# Designing a minibinder for phage antitermination protein Q

The target was phage antitermination protein Q from Psychromonas.

Target sequence: MSLNSNTCWLLSQWSIWARVGRAVPNGYGESPMFKEVAAKITKPNIMITDDEAMQIDAILAKLNVRDAEMAKAVVTYHFSNGNASHVARVLSYDAKKKINRKRADVLVKAGTAWVDACLFMNEVA

Starting binder sequence: SEYRRLLREFRERLERLKEYYLNASDPVEAIAGLKYLLRSFFRRIRGMSVSEEKIEALRKLIRMIEEKEEKGPPSEEEAEELFERAREILKAQ

Folding the sequences together gives this model.
Amino acid sequence: MSLNSNTCWLLSQWSIWARVGRAVPNGYGESPMFKEVAAKITKPNIMITDDEAMQIDAILAKLNVRDAEMAKAVVTYHFSNGNASHVARVLSYDAKKKINRKRADVLVKAGTAWVDACLFMNEVA
Amino acid sequence: SEYRRLLREFRERLERLKEYYLNASDPVEAIAGLKYLLRSFFRRIRGMSVSEEKIEALRKLIRMIEEKEEKGPPSEEEAEELFERAREILKAQ
Repeated sequence: MSLNSNTCWLLSQWSIWARVGRAVPNGYGESPMFKEVAAKITKPNIMITDDEAMQIDAILAKLNVRDAEMAKAVVTYHFSNGNASHVARVLSYDAKKKINRKRADVLVKAGTAWVDACLFMNEVA
Repeated sequence: SEYRRLLREFRERLERLKEYYLNASDPVEAIAGLKYLLRSFFRRIRGMSVSEEKIEALRKLIRMIEEKEEKGPPSEEEAEELFERAREILKAQ
């Protein structure tokens, strides 16, 4: 099927949360622009709780310390709705050298497996 | 009680998940999200007084989802059945 569909699904959910839920400060909900954004934040596309999303965020922060390139690959992949070619372009720009799609795919898969392992360890604790 | 509040929370989350993914004809993502939800519920009831019947039913359902994922993409009908089983587990009792 997939490398733990639970983890892939959860990372996708985290990416939505990170773009919408985390970005709306208190006090900005009174403007027409932020009222619309705040309504989207509370809307049904986010199927996980804030606490659950924050757990993923913390795991990704740890991955970033361990392997920043891998963390960036996973984050960019989900922010781009699964676009590995875009990941390759972003990583190439940051590294100032060509990183092809195949390498980007490897980094995304490896990072996802790392997140999956962290989630597993949290569940058995 | 806390257990009944948890049941209400997870019933609501279950219905939102079903509405979003099954109405969009995405049974693969539906059962992935369902598996996550059930595992989360299982963790949250750890240490509570929950019947052995419900614990076993929950464990069995999670195993069924894993088997469906392994056999390839589930049909919408298969995903609907798994959601119905989850709804039964989350009934107040």

All structures and binding outcomes described here were predicted by computation, and none was measured experimentally.

## Contacts around target Ser5, Asn6 and Trp9

The first design combined E29N and E69L. In the starting binder, which served as the initial reference, Glu29 on helix 2 grazed target Trp9, and Glu69 on helix 3 hydrogen-bonded to target Ser5. Predicted binding was much weaker. No reliable complex emerged, so the contacts could not explain the loss, and neither substitution could be blamed individually.

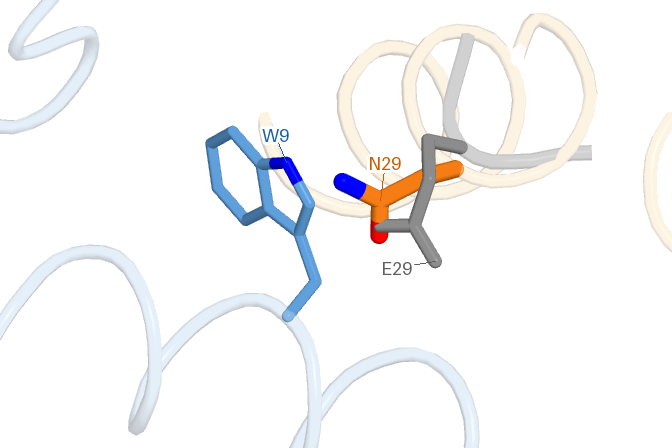
The E29N substitution beside target Trp9, with the old side chain in gray, the new one in orange and the target's residues in blue. Dashes in these pictures mark polar contacts in a single prediction; the text follows the consensus of the predictions, so the two can differ.

K35F and Y36R changed neighboring positions on helix 2. Lys35 had rested against target Asn6. Tyr36 had contacted target Asn6, Trp9, Leu10, Ile48 and Glu52, with a hydrogen bond to Glu52 and a backbone hydrogen bond to Asn6. The pair came out far behind in the prediction. The binder could not be placed with confidence, plausibly because it had lost a well-surrounded ring, although Phe35 may also have contributed.

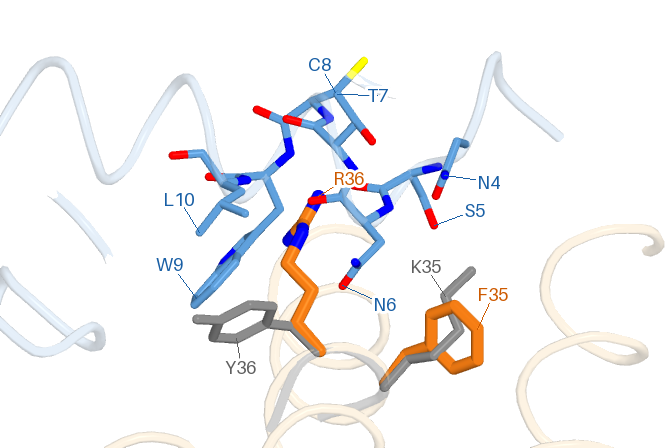
Y36R and K35F, overlaid on the reference pose, beside the target segment from Asn4 to Leu10.

## The surface spanning target Met47, Glu52 and Trp9

On helix 1, Y20P replaced a tyrosine that lay against Asn45 and Met47 in a target loop. The substitution was expected to reduce affinity sharply. Its binding geometry was uncertain. Proline lacks both the broad aromatic face and the amide hydrogen that a helix uses, so it may have disturbed the helix as well as the contact.

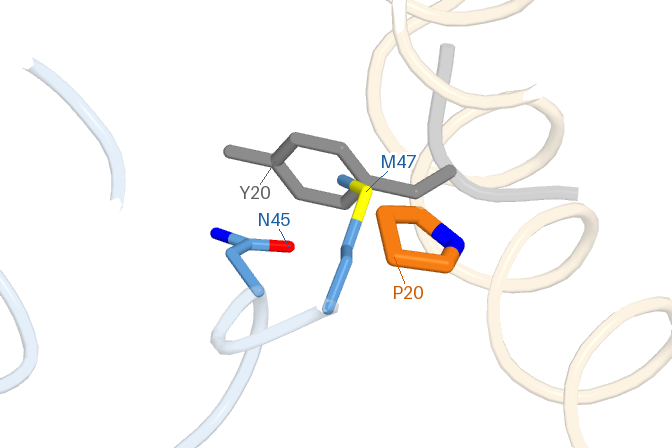
Y20P beside target Asn45 and Met47.

Y36L changed only the binder tyrosine that sat among target Trp9, Leu10 and Ile48 and hydrogen-bonded to Glu52. Predicted affinity decreased greatly, and no dependable bound arrangement was found. Leucine is hydrophobic but has neither a flat ring nor a side-chain hydrogen-bond donor, which suggested that hydrophobicity alone was insufficient here.

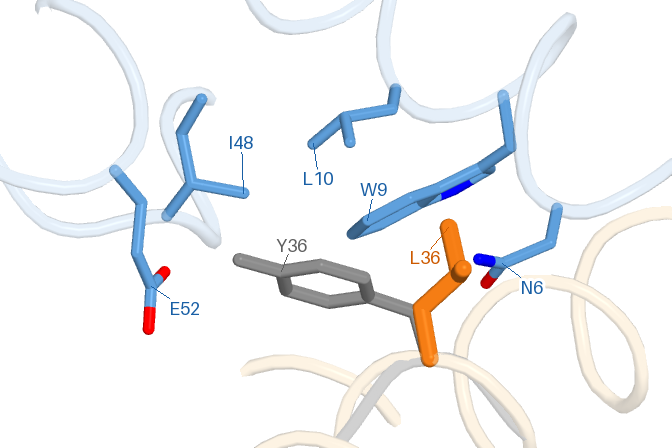
Y36L, overlaid on the reference pose, among target Asn6, Trp9, Leu10, Ile48 and Glu52.

The next design, R13E with R43K, altered residues involved in salt bridges. Arg13 on helix 1 had paired with target Glu52, and Arg43 on helix 2 had lain against and paired with target Glu123. The predicted effect was strongly negative. New contacts could not be assigned. Repulsion between binder Glu13 and target Glu52 was a likely cause, though the milder change to lysine was not tested separately.

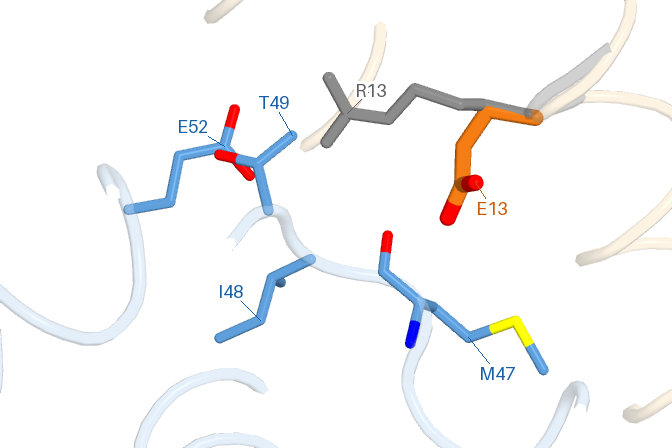
R13E, overlaid on the reference pose, near target Met47, Ile48, Thr49 and Glu52.

E29F put an aromatic ring in place of the binder glutamate that lightly touched target Trp9. This design fell far behind in the prediction, leaving the starting sequence as the reference. The complex was too uncertain to show whether the rings met. Phenylalanine may have been too bulky or too nonpolar for this position.

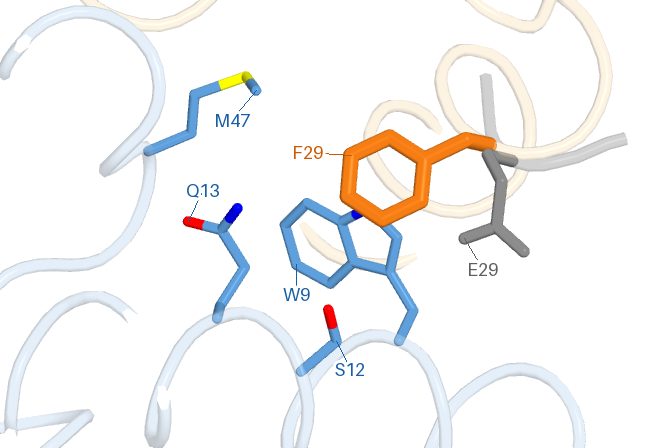
E29F with target Trp9, Ser12, Gln13 and Met47.

K35L and Y36H were made together, replacing the lysine beside target Asn6 and the tyrosine that reached across target Trp9, Leu10 and Ile48 to Glu52. Predicted binding was stronger, and this design became the reference.

Leu35 still lay against target Asn6. His36 gave up the tyrosine's contacts with Asn6 but kept the remaining packing and the hydrogen bond to Glu52. Target Asn6 gained a backbone hydrogen bond with binder Ala32 and a hydrogen bond with binder Arg39, while binder Arg43 lost its packing against target Glu123. A smaller polar ring may have let helix 2 settle more favorably, but the gain belonged to the pair of substitutions.

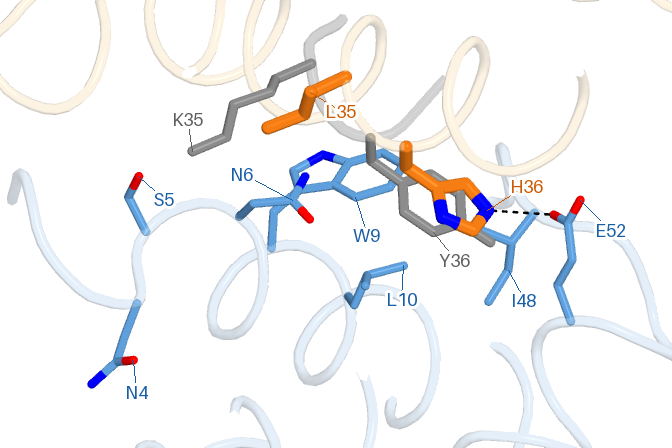
Y36H and K35L with target residues including Asn6, Trp9, Leu10, Ile48 and Glu52.

Y20G removed the binder side chain that, in the new reference, covered target Asn45 and Met47 and hydrogen-bonded to Asn45. A large decrease in predicted affinity followed, with no trustworthy placement of the binder. Glycine offers nothing to pack against the loop and tends to loosen helices, and either effect could have mattered.

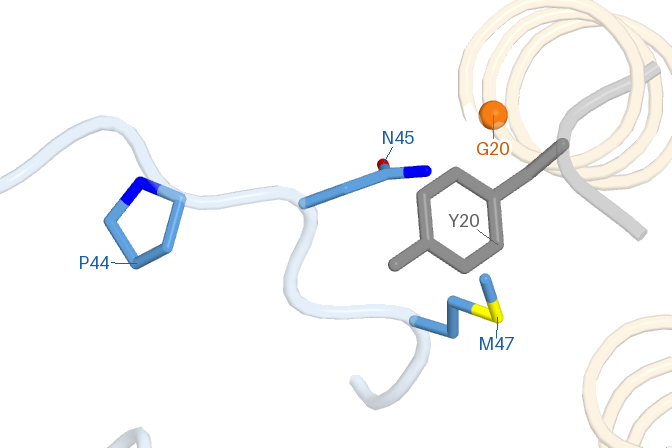
Y20G beside target Pro44, Asn45 and Met47.

## The two ends of the target chain

E69L was next made alone, at a helix 3 glutamate that now only brushed target Met1, Ser2 and Ser5. Predicted binding was essentially unchanged, and the substitution was not kept. Leu69 made no persistent target contact, while binder Arg16 gained a hydrogen bond to the backbone of target Lys43. The glutamate side chain apparently contributed little in this reference.

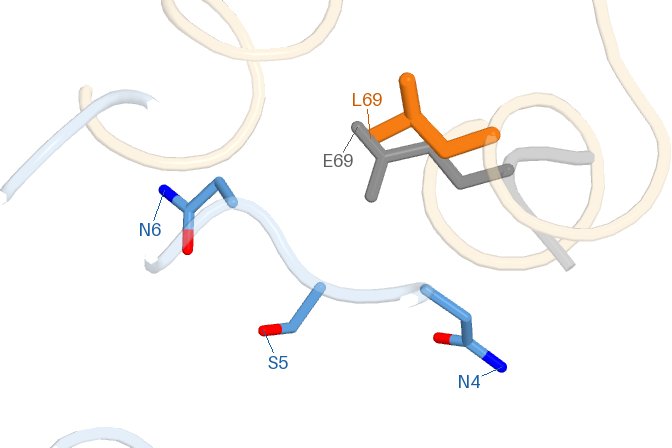
E69L near target Asn4, Ser5 and Asn6.

R39N exchanged a helix 2 arginine that hydrogen-bonded to target Asn6 and formed a salt bridge with target Glu123. The change was expected to reduce affinity substantially. Asn39 scarcely reached Asn6, the salt bridge disappeared, and binder Ala32 lost its backbone bond to Asn6, although binder Arg43 regained its packing against Glu123. Arginine's length and charge were probably needed to link these two parts of the target.

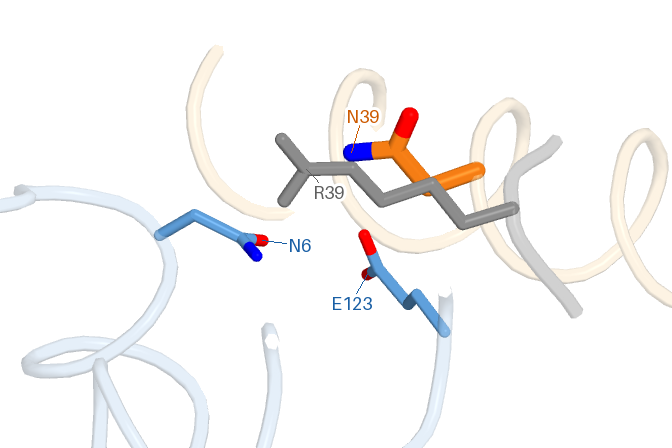
R39N with target Asn6 and Glu123.

Farther along helix 2, F42R replaced a phenylalanine that had no lasting contact with the target. The design came out ahead in the prediction and was adopted as the reference. Arg42 formed a salt bridge with target Glu123, joining the binder arginines already near that carboxylate. The gain most likely came from giving an unused position a complementary charge on a long side chain.

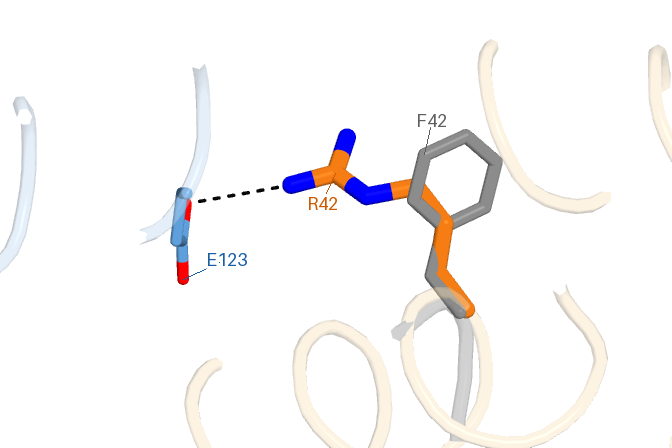
F42R beside target Glu123.

E29N and A32N introduced amides on helix 2. Both Glu29 and Ala32 had been resting against target Trp9, and Ala32 also made the backbone hydrogen bond to target Asn6. Predicted affinity increased, and both substitutions were carried forward.

The asparagines preserved those contacts, and Asn32 added hydrogen bonds to target Ser5 and to the backbone of Asn6. A small amide can both donate and accept hydrogen bonds, which may have suited this polar patch, but A32N was never tested alone. E29N had also appeared in the unfavorable first design, showing why the result for a pair cannot simply be assigned to one member.

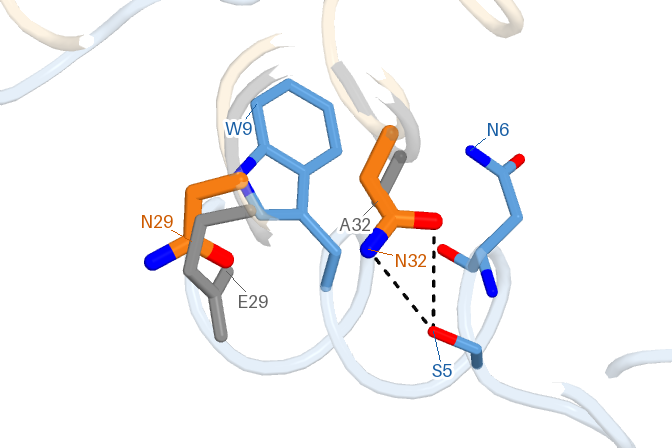
A32N and E29N with target Ser5, Asn6 and Trp9.

## Target Glu52 and the neighboring loop

R13N and N32L altered separate regions of the interface. Binder Arg13 had formed the salt bridge with target Glu52, while binder Asn32 had bonded to target Ser5 and Asn6 and touched Trp9. Predicted binding was far weaker, and no convincing complex was obtained. One substitution removed a positive charge and the other a hydrogen-bonding side chain, so either or both could have been responsible.

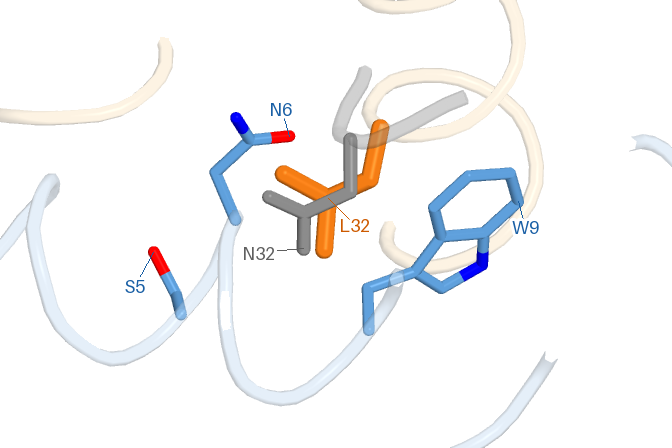
N32L beside target Ser5, Asn6 and Trp9.

R13K exchanged the binder arginine paired with target Glu52 for a lysine. The predicted effect was large and negative. With the binder's position unresolved, no new contacts could be read. Positive charge alone seemed insufficient: arginine reaches farther than lysine, and its flat guanidinium group can engage both oxygens of a carboxylate.

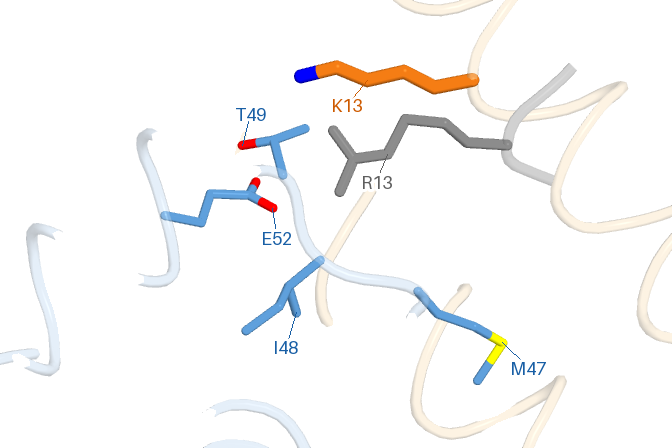
R13K near target Met47, Ile48, Thr49 and Glu52.

Y20L placed an aliphatic side chain where binder Tyr20 had contacted target Met47 and both touched and hydrogen-bonded to Asn45. Predicted affinity decreased steeply. Leu20 kept only the Met47 contact. Binder Arg16 lost its bond to the target Lys43 backbone, and binder Tyr21 lost its packing and hydrogen bond with target Trp9. New hydrogen bonds from binder Asn29 to Trp9 and binder Glu69 to target Ser5 did not compensate. Because leucine favors helices, this result suggested that the tyrosine side chain itself helped seat helix 1.

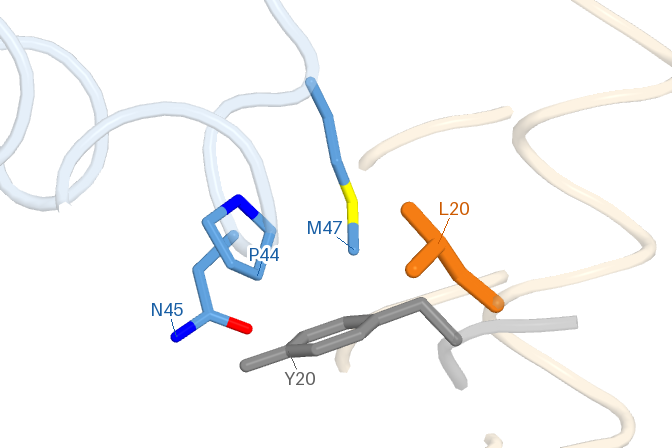
Y20L beside target Pro44, Asn45 and Met47.

H36W enlarged the binder ring that lay against target Trp9, Leu10 and Glu52 and hydrogen-bonded to Glu52. The design came out behind in the prediction and was not kept. Trp36 retained those interactions and also reached target Leu119, while target Ser5 lost its hydrogen bond with binder Asn32 and gained one with binder Glu69. The larger ring may have shifted helix 2 enough to outweigh its extra packing.

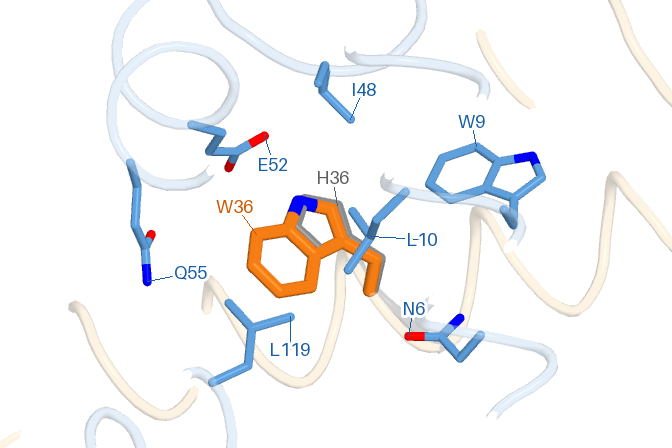
H36W among target residues including Trp9, Leu10, Glu52 and Leu119.

## The interface as a whole

The best design carried E29N, A32N, K35L, Y36H and F42R. Its predicted binding was much stronger than that of the starting binder, and its interface was modelled with confidence.

Final binder sequence: SEYRRLLREFRERLERLKEYYLNASDPVNAINGLLHLLRSFRRRIRGMSVSEEKIEALRKLIRMIEEKEEKGPPSEEEAEELFERAREILKAQ

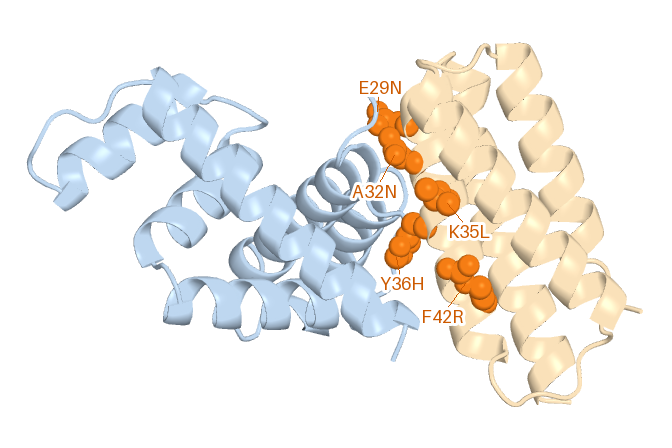
The final complex, with the target in pale blue, the binder in pale orange and the side chains that differ from the start as orange spheres.

On binder helix 1, the predictions favored arginine at position 13 to pair with target Glu52, and tyrosine at position 20 to cover target Asn45 and Met47. On helix 2, they favored a compact, hydrogen-bonding ring at position 36, between target Trp9, Leu10 and Glu52, with histidine doing best in the company of Leu35. Small polar amides at positions 29 and 32 were favored as a pair beside target Ser5, Asn6 and Trp9. Near target Glu123, the preference was for long, positive side chains, with binder Arg39 and Arg42 each supported by a single substitution and Arg43 and Arg46 also making contact.

The predictions argued against shortening binder Arg13 or Arg39, replacing Tyr20 with proline, glycine or leucine, putting phenylalanine at position 29, or using leucine or tryptophan at position 36. At the central positions, they favored side chains that combined a suitable size with a polar group able to reach its partner on the target.